A minibinder against an Rrf2 family transcriptional regulator

The starting design is an 85-residue helical minibinder that lays its second and third helices against an Rrf2 family transcriptional regulator from unclassified Elusimicrobiota. Every structure and outcome here is computed, with candidates judged on their predicted interfaces rather than by any assay.

Target, possibly one domain of the full protein: MKFFKKNTDYAVRAIMYLARNRDRFISSSEISEKEGISLYFMRRILQILTNKKIVTSKEGISGGVKLSADVNTINVAKLMKIFQGRIELSDCKLKKDACPKRSQCVIRKRIKYIESKVITEFNNITVEGLLKDWEVARWK

Starting design: MSLFEEVYERLESMDDDEIERAFDRIAERYAEYMTEDELEEFADIFFPLIDYGDDPDDRRALIQRYREYVDRSGDAIEERYRARQ

On binder helix 2, Asp16 forms a salt bridge with target Lys2, while Asp17 and Glu20 pair with target Lys6. Further along, binder Phe23 and Ala27 meet target Tyr40, with Phe23 also reaching the neighbouring Phe41. On helix 3, binder Glu40 and Asp44 pair with target Arg44, binder Phe47 settles among target Phe41, Ile45, Ile48 and Phe83, and binder Asp51 hydrogen-bonds to target Lys5 and Asn7. Each candidate is made from, and compared with, the best design so far, called the parent.

1. The candidate A27G/Y52F is predicted to be neutral. In the parent, Ala27 on helix 2 rests against target Tyr40, and Tyr52 on helix 3 just brushes target Lys5 and Gln84. The swaps remove a methyl group and a hydroxyl, respectively. The candidate cannot be placed reliably on the target, so its contacts offer no explanation, and the parent stays.

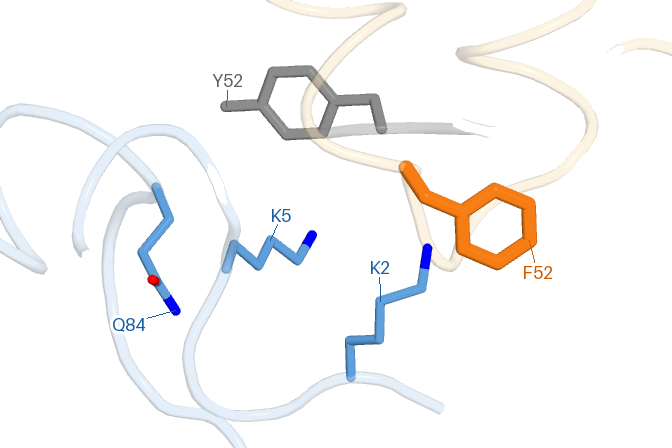
Y52F near target Lys2, Lys5 and Gln84, with the candidate laid onto the parent's pose and the old side chain in gray, the new one in orange and target residues in blue. Here and below, any dashes link polar atoms that lie close in one sampled model; the text counts only contacts that most of the models share.

2. With R29Q, predicted binding is essentially unchanged. Position 29 is on binder helix 2, and neither arginine nor glutamine makes a lasting contact with the target. Removing a positive charge here seems to matter little, and the swap is not kept.

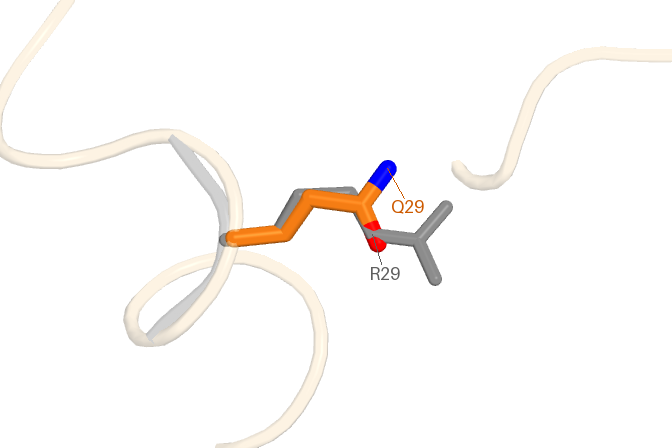
R29Q, with the old binder laid onto the new pose and no target residue close enough to draw.

3. D51S leaves predicted binding about where it was. Asp51, on binder helix 3, lies against target Lys5 and Asn7, with a backbone hydrogen bond to Lys5 and bonds to both the backbone and side chain of Asn7. Serine keeps the Lys5 bond and a bond to Asn7, but gives up the packing and the link to the Asn7 backbone. A short polar side chain apparently preserves enough of this network, though with nothing gained the aspartate stays.

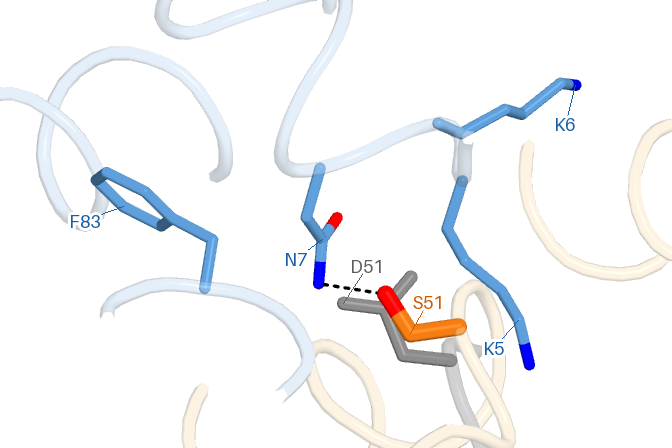
D51S beside target Lys5, Lys6, Asn7 and Phe83.

4. Predicted binding is weaker for F23I/A27L/E40Q/I50Y. On binder helix 2, the swaps alter Phe23 and enlarge Ala27, both of which touch target Tyr40. On helix 3, they remove the charge that Glu40 offers target Arg44 and put a tyrosine where Ile50 meets target Lys6 and Phe41. Crowding or the missing salt bridge could be responsible, but the modelled placement is uncertain and no swap is isolated. The candidate is dropped.

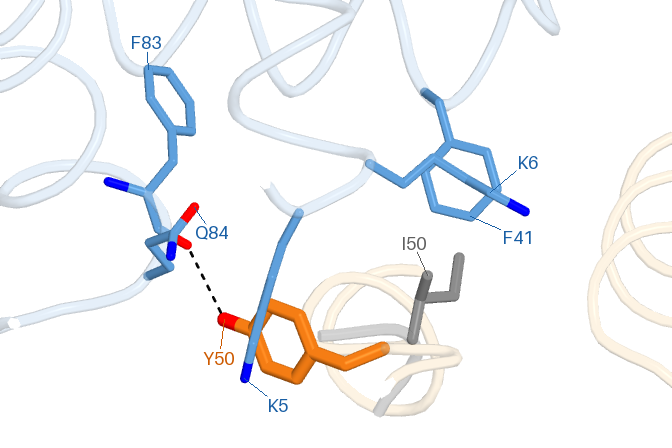
I50Y with target Lys5, Lys6, Phe41, Phe83 and Gln84.

5. The helix 2 pair E20P/D24K is predicted to be deleterious. Binder Glu20 had a salt bridge to target Lys6 and both hydrogen-bonded to and leaned on target Tyr10, while binder Asp24 sat against the target's loop residue Ser38. Proline cannot make those polar bonds and tends to disrupt a helix, and lysine brings positive charge toward an already basic surface. Either could hurt, though there is no dependable pose to confirm it, and the parent is retained.

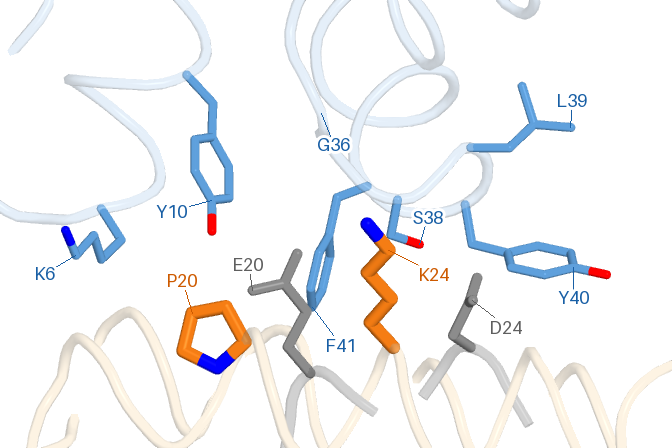
E20P/D24K facing target Lys6, Tyr10, Ser38, Tyr40 and Phe41.

6. For A43V/I50W, both on helix 3, predicted binding is stronger. Binder Val43 keeps the alanine's contact with target Arg44 and offers more nonpolar surface. Trp50 makes no consistent target contact in this model, whereas Ile50 touched target Lys6 and Phe41, but binder Phe46 now reaches Phe41. The gain may come from helix 3 settling differently, and it cannot be assigned to either swap. This candidate becomes the parent.

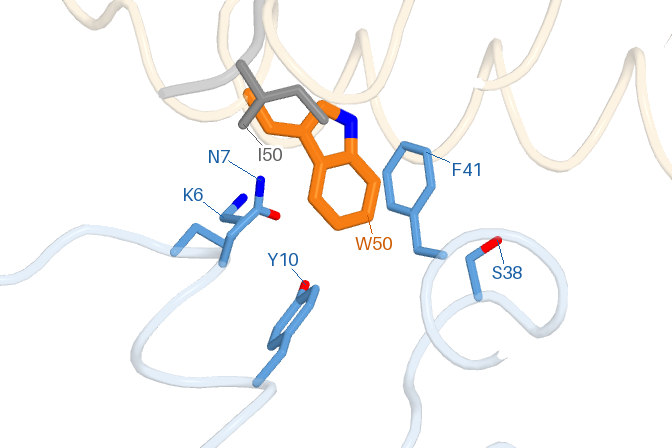
I50W with target Lys6, Asn7, Tyr10, Ser38 and Phe41.

7. A31I/E40Y makes predicted binding much weaker. In the parent, Ala31 on helix 2 lies against target Tyr40, and Glu40 on helix 3 pairs with target Arg44. Isoleucine may be too bulky for the first spot, and tyrosine cannot form a salt bridge at the second. Both explanations are inferences, since the model finds no convincing way to dock the candidate. Neither swap is kept.

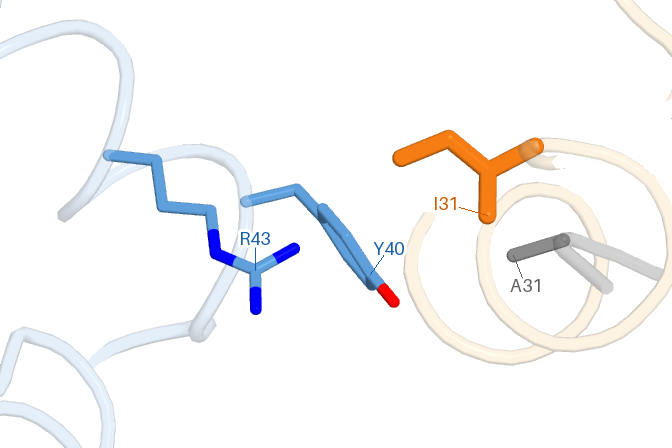
A31I next to target Tyr40 and Arg43.

8. The combination D16E/F23A/E28K/F47M is predicted to be beneficial. On binder helix 2, the longer Glu16 holds the salt bridge to target Lys2 and also reaches target Lys6. Ala23 keeps the contact with target Phe41 but lets go of Tyr40, and position 28 stays clear of the target before and after. On helix 3, Met47 retains the phenylalanine's backbone hydrogen bond to target Asn7 and its contacts with Asn7, Phe41, Arg44 and Ile45, losing Ile48.

Meanwhile, binder Phe42 and Val43 gain contact with target Phe41, and binder Trp50 hydrogen-bonds to target Asn7. Replacing rigid rings with smaller or more flexible side chains may let the helices close around Phe41. All four swaps go forward together.

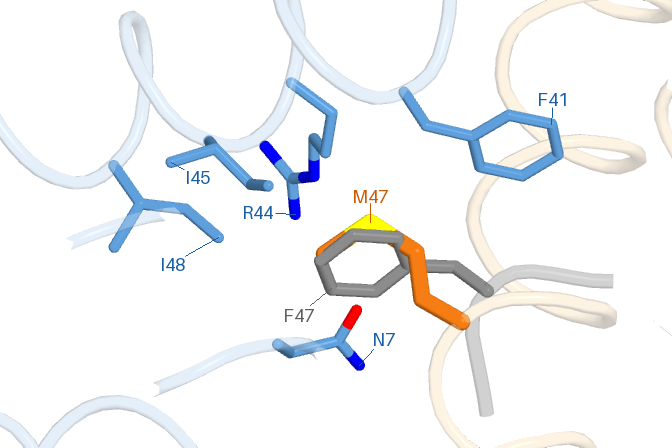
F47M among target Asn7, Phe41, Arg44, Ile45 and Ile48.

9. With D51Q/Y52F on helix 3, predicted binding is weaker. Binder Asp51 was hydrogen-bonded into the target's Lys5 to Asn7 segment, but Gln51 turns to target Phe83 and Gln84, bonding to the backbone of Phe83. Position 52 only grazes target Lys5 with either ring. Binder Trp50 loses its bond to target Asn7 and binder Phe42 leaves target Phe41, although helix 2 picks up contacts with target Phe41 and Ser38. Since serine was tolerated at 51, glutamine's length is a likelier problem than the lost charge, but the swap is not tested alone. The parent stands.

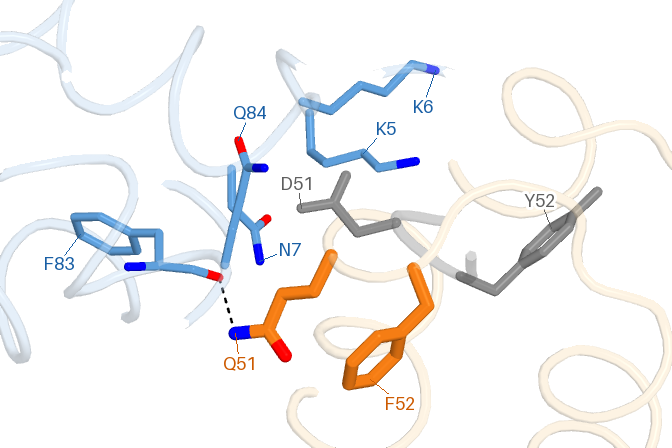
D51Q/Y52F with target Lys5, Lys6, Asn7, Phe83 and Gln84.

10. E20Y/A31M, both on helix 2, is predicted to be strongly deleterious. The swaps remove the carboxylate that binder Glu20 presents to target Lys6 and Tyr10, and enlarge binder Ala31 beside target Tyr40. No trustworthy pose emerges, and the candidate is discarded. Each position has now appeared in two losing candidates, which suggests a preference for the acid at 20 and a small residue at 31, though always with another swap present.

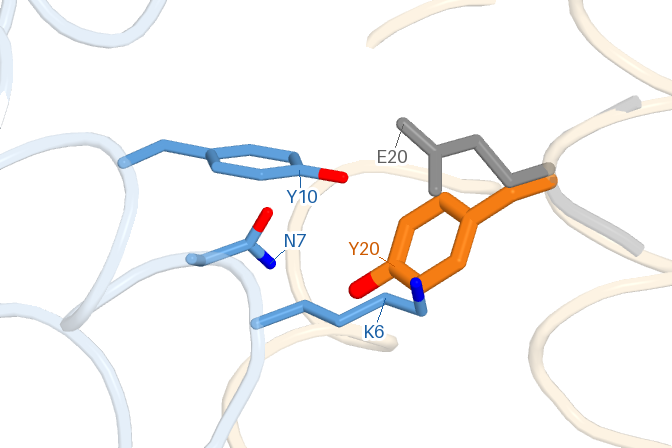
E20Y near target Lys6, Asn7 and Tyr10, with the candidate laid onto the parent's pose.

11. Predicted binding is weaker after I63V. This position is on binder helix 4, and neither side chain has a persistent target contact. At the interface, binder Met47 no longer rests against target Asn7. Removing a methyl group might alter how the binder's helices support one another, but the contacts do not really explain the result. Ile63 stays.

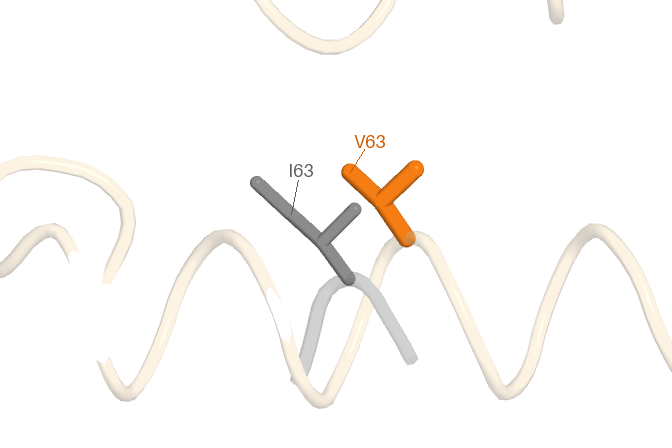
I63V, with no target residue near enough to be shown.

12. The helix 3 candidate L39F/V43S/P48S is predicted to be beneficial. Binder Phe39 takes over the leucine's contact with target Tyr40, putting ring against ring. Ser43 still touches target Phe41 and Arg44 but loses valine's reach to Tyr40. Ser48 is clear of the target, where proline skimmed Asn7. Elsewhere, binder Glu16 gains a salt bridge to target Lys6, binder Glu36 hydrogen-bonds to target Gln47, and binder Glu40 lies along target Arg44. Removing a proline may relax the helix, though the credit belongs to the set, which becomes the parent.

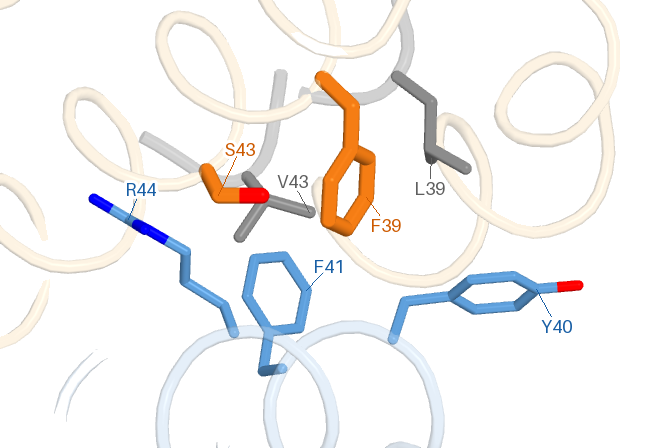
V43S and L39F against target Tyr40, Phe41 and Arg44.

13. For D17E/S43Q, predicted binding is far weaker. On binder helix 2, Glu17 loses the salt bridge that aspartate made to target Lys6, despite carrying the same charge. On helix 3, Gln43 keeps serine's contacts and adds a hydrogen bond to the backbone of target Tyr40. However, binder Glu36 and Glu40 lose their bonds to target Gln47, and binder Tyr52 leaves target Gln84. The long polar glutamine may displace the helix, or the lost salt bridge may dominate. Neither swap survives.

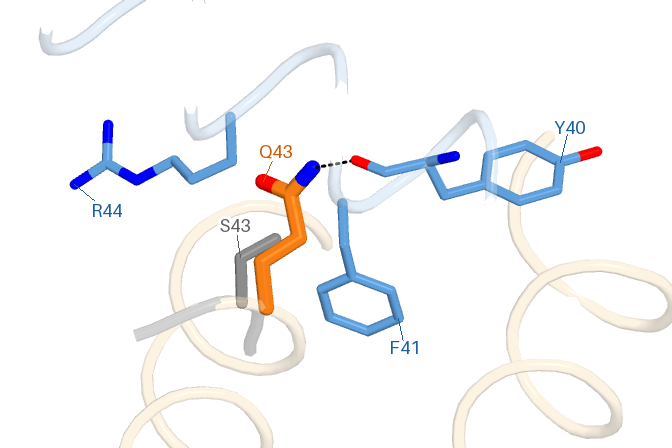
S43Q beside target Tyr40, Phe41 and Arg44.

14. With A27G on its own, predicted binding is stronger. Glycine on helix 2 makes only glancing contact with target Tyr40, where alanine rested against it, but the neighbouring binder Lys28 now makes a backbone hydrogen bond to that tyrosine. Removing the methyl group plausibly lets the ring approach the main chain. Binder Glu20 also gains target Ser38 and binder Phe39 gains target Arg43, while Glu16 and Glu20 give up contacts with target Lys6 and Glu36 loses its bond to target Gln47.

The swap is kept. It was part of the neutral first candidate, so its benefit may depend on the changes accumulated since, or may have been masked by Y52F.

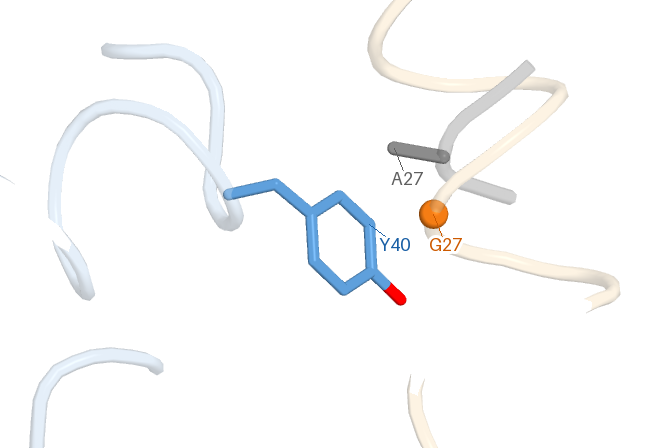
A27G next to target Tyr40.

15. S43I/W50V, on helix 3, is predicted to be beneficial. In this parent, Ser43 touches only target Arg44, whereas isoleucine spans Tyr40, Phe41 and Arg44, a good match of a branched nonpolar side chain to aromatic rings and an arginine's stem. Binder Trp50 had come to lie against target Lys6, Asn7, Tyr10 and Phe41, with a backbone hydrogen bond to Lys6. Valine keeps just the packing with Lys6 and Phe41.

The smaller residue may make room for helix 2, since binder Asp17 regains target Lys6 and binder Glu20 settles against target Tyr10 and bonds to the Ser38 backbone. Binder Phe39 and Asp51 shed some contacts, but the pair is carried forward.

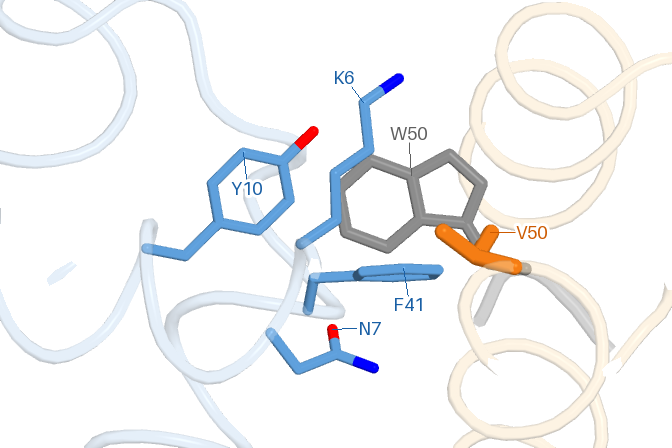
W50V with target Lys6, Asn7, Tyr10 and Phe41.

16. I43S/M47F is predicted to be strongly deleterious. Both helix 3 residues belonged to earlier parents, though never together. Binder Ser43 retains target Arg44 but loses Tyr40 and Phe41, while binder Phe47 keeps methionine's contacts and adds target Phe83. Binder Glu20 regains its salt bridge to target Lys6, but binder Lys28 loses its backbone bond to target Tyr40. The likely cost is a looser fit around the target's aromatic pair, whether from the serine, the rigid ring at 47 or both. The parent is kept.

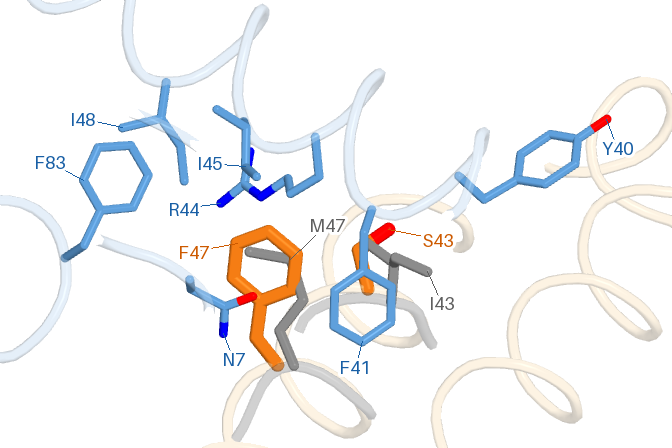
M47F and I43S among target Asn7, Tyr40, Phe41, Arg44, Ile45 and Phe83.

The best design overall is candidate 15, which carries D16E/F23A/A27G/E28K/L39F/A43I/F47M/P48S/I50V relative to the start. Its predicted binding is far stronger than the starting design's, and its interface is modelled with confidence.

Final design: MSLFEEVYERLESMDEDEIERAADRIGKRYAEYMTEDEFEEFIDIFMSLVDYGDDPDDRRALIQRYREYVDRSGDAIEERYRARQ

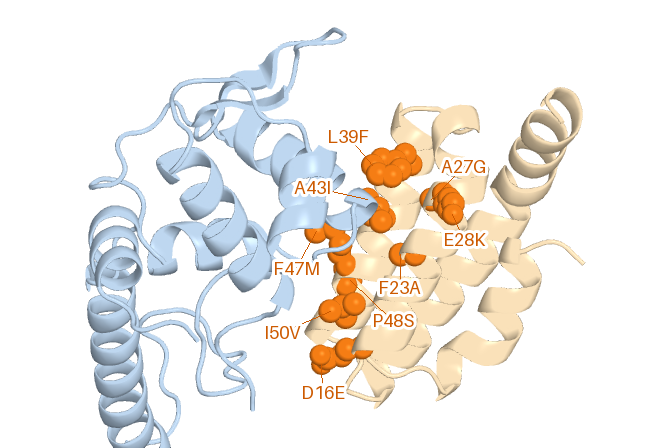
The final complex, with the target in pale blue, the binder in pale orange and side chains that differ from the start as orange spheres.

The predictions favor a binder that fits closely around target Tyr40 and Phe41. Helix 2 does this with small residues, Ala23, Gly27 and Ala31, and with backbone hydrogen bonds from positions 27 and 28 to the tyrosine. Helix 3 supplies the nonpolar surface through Phe39, Ile43, Phe46, Met47 and Val50. Position 50 accommodates quite different sizes, and serine at 43 works only in some settings.

Around that core, the predictions favor acids facing the target's basic residues: binder Glu16 and Asp17 toward Lys2 and Lys6, and binder Glu40 and Asp44 toward Arg44. Binder Glu20 and Asp24 hydrogen-bond to target Tyr10 and Ser38, and position 51 suits a short polar side chain that can bond to target Lys5 and Asn7.

They disfavor bulk at binder positions 27 and 31, loss of the acid at 20 or 40, lengthening Asp17, and glutamine at 43 or 51, although all of these were tested alongside other swaps. Trimming binder Ile63 also weakens predicted binding, so residues away from the interface deserve care too.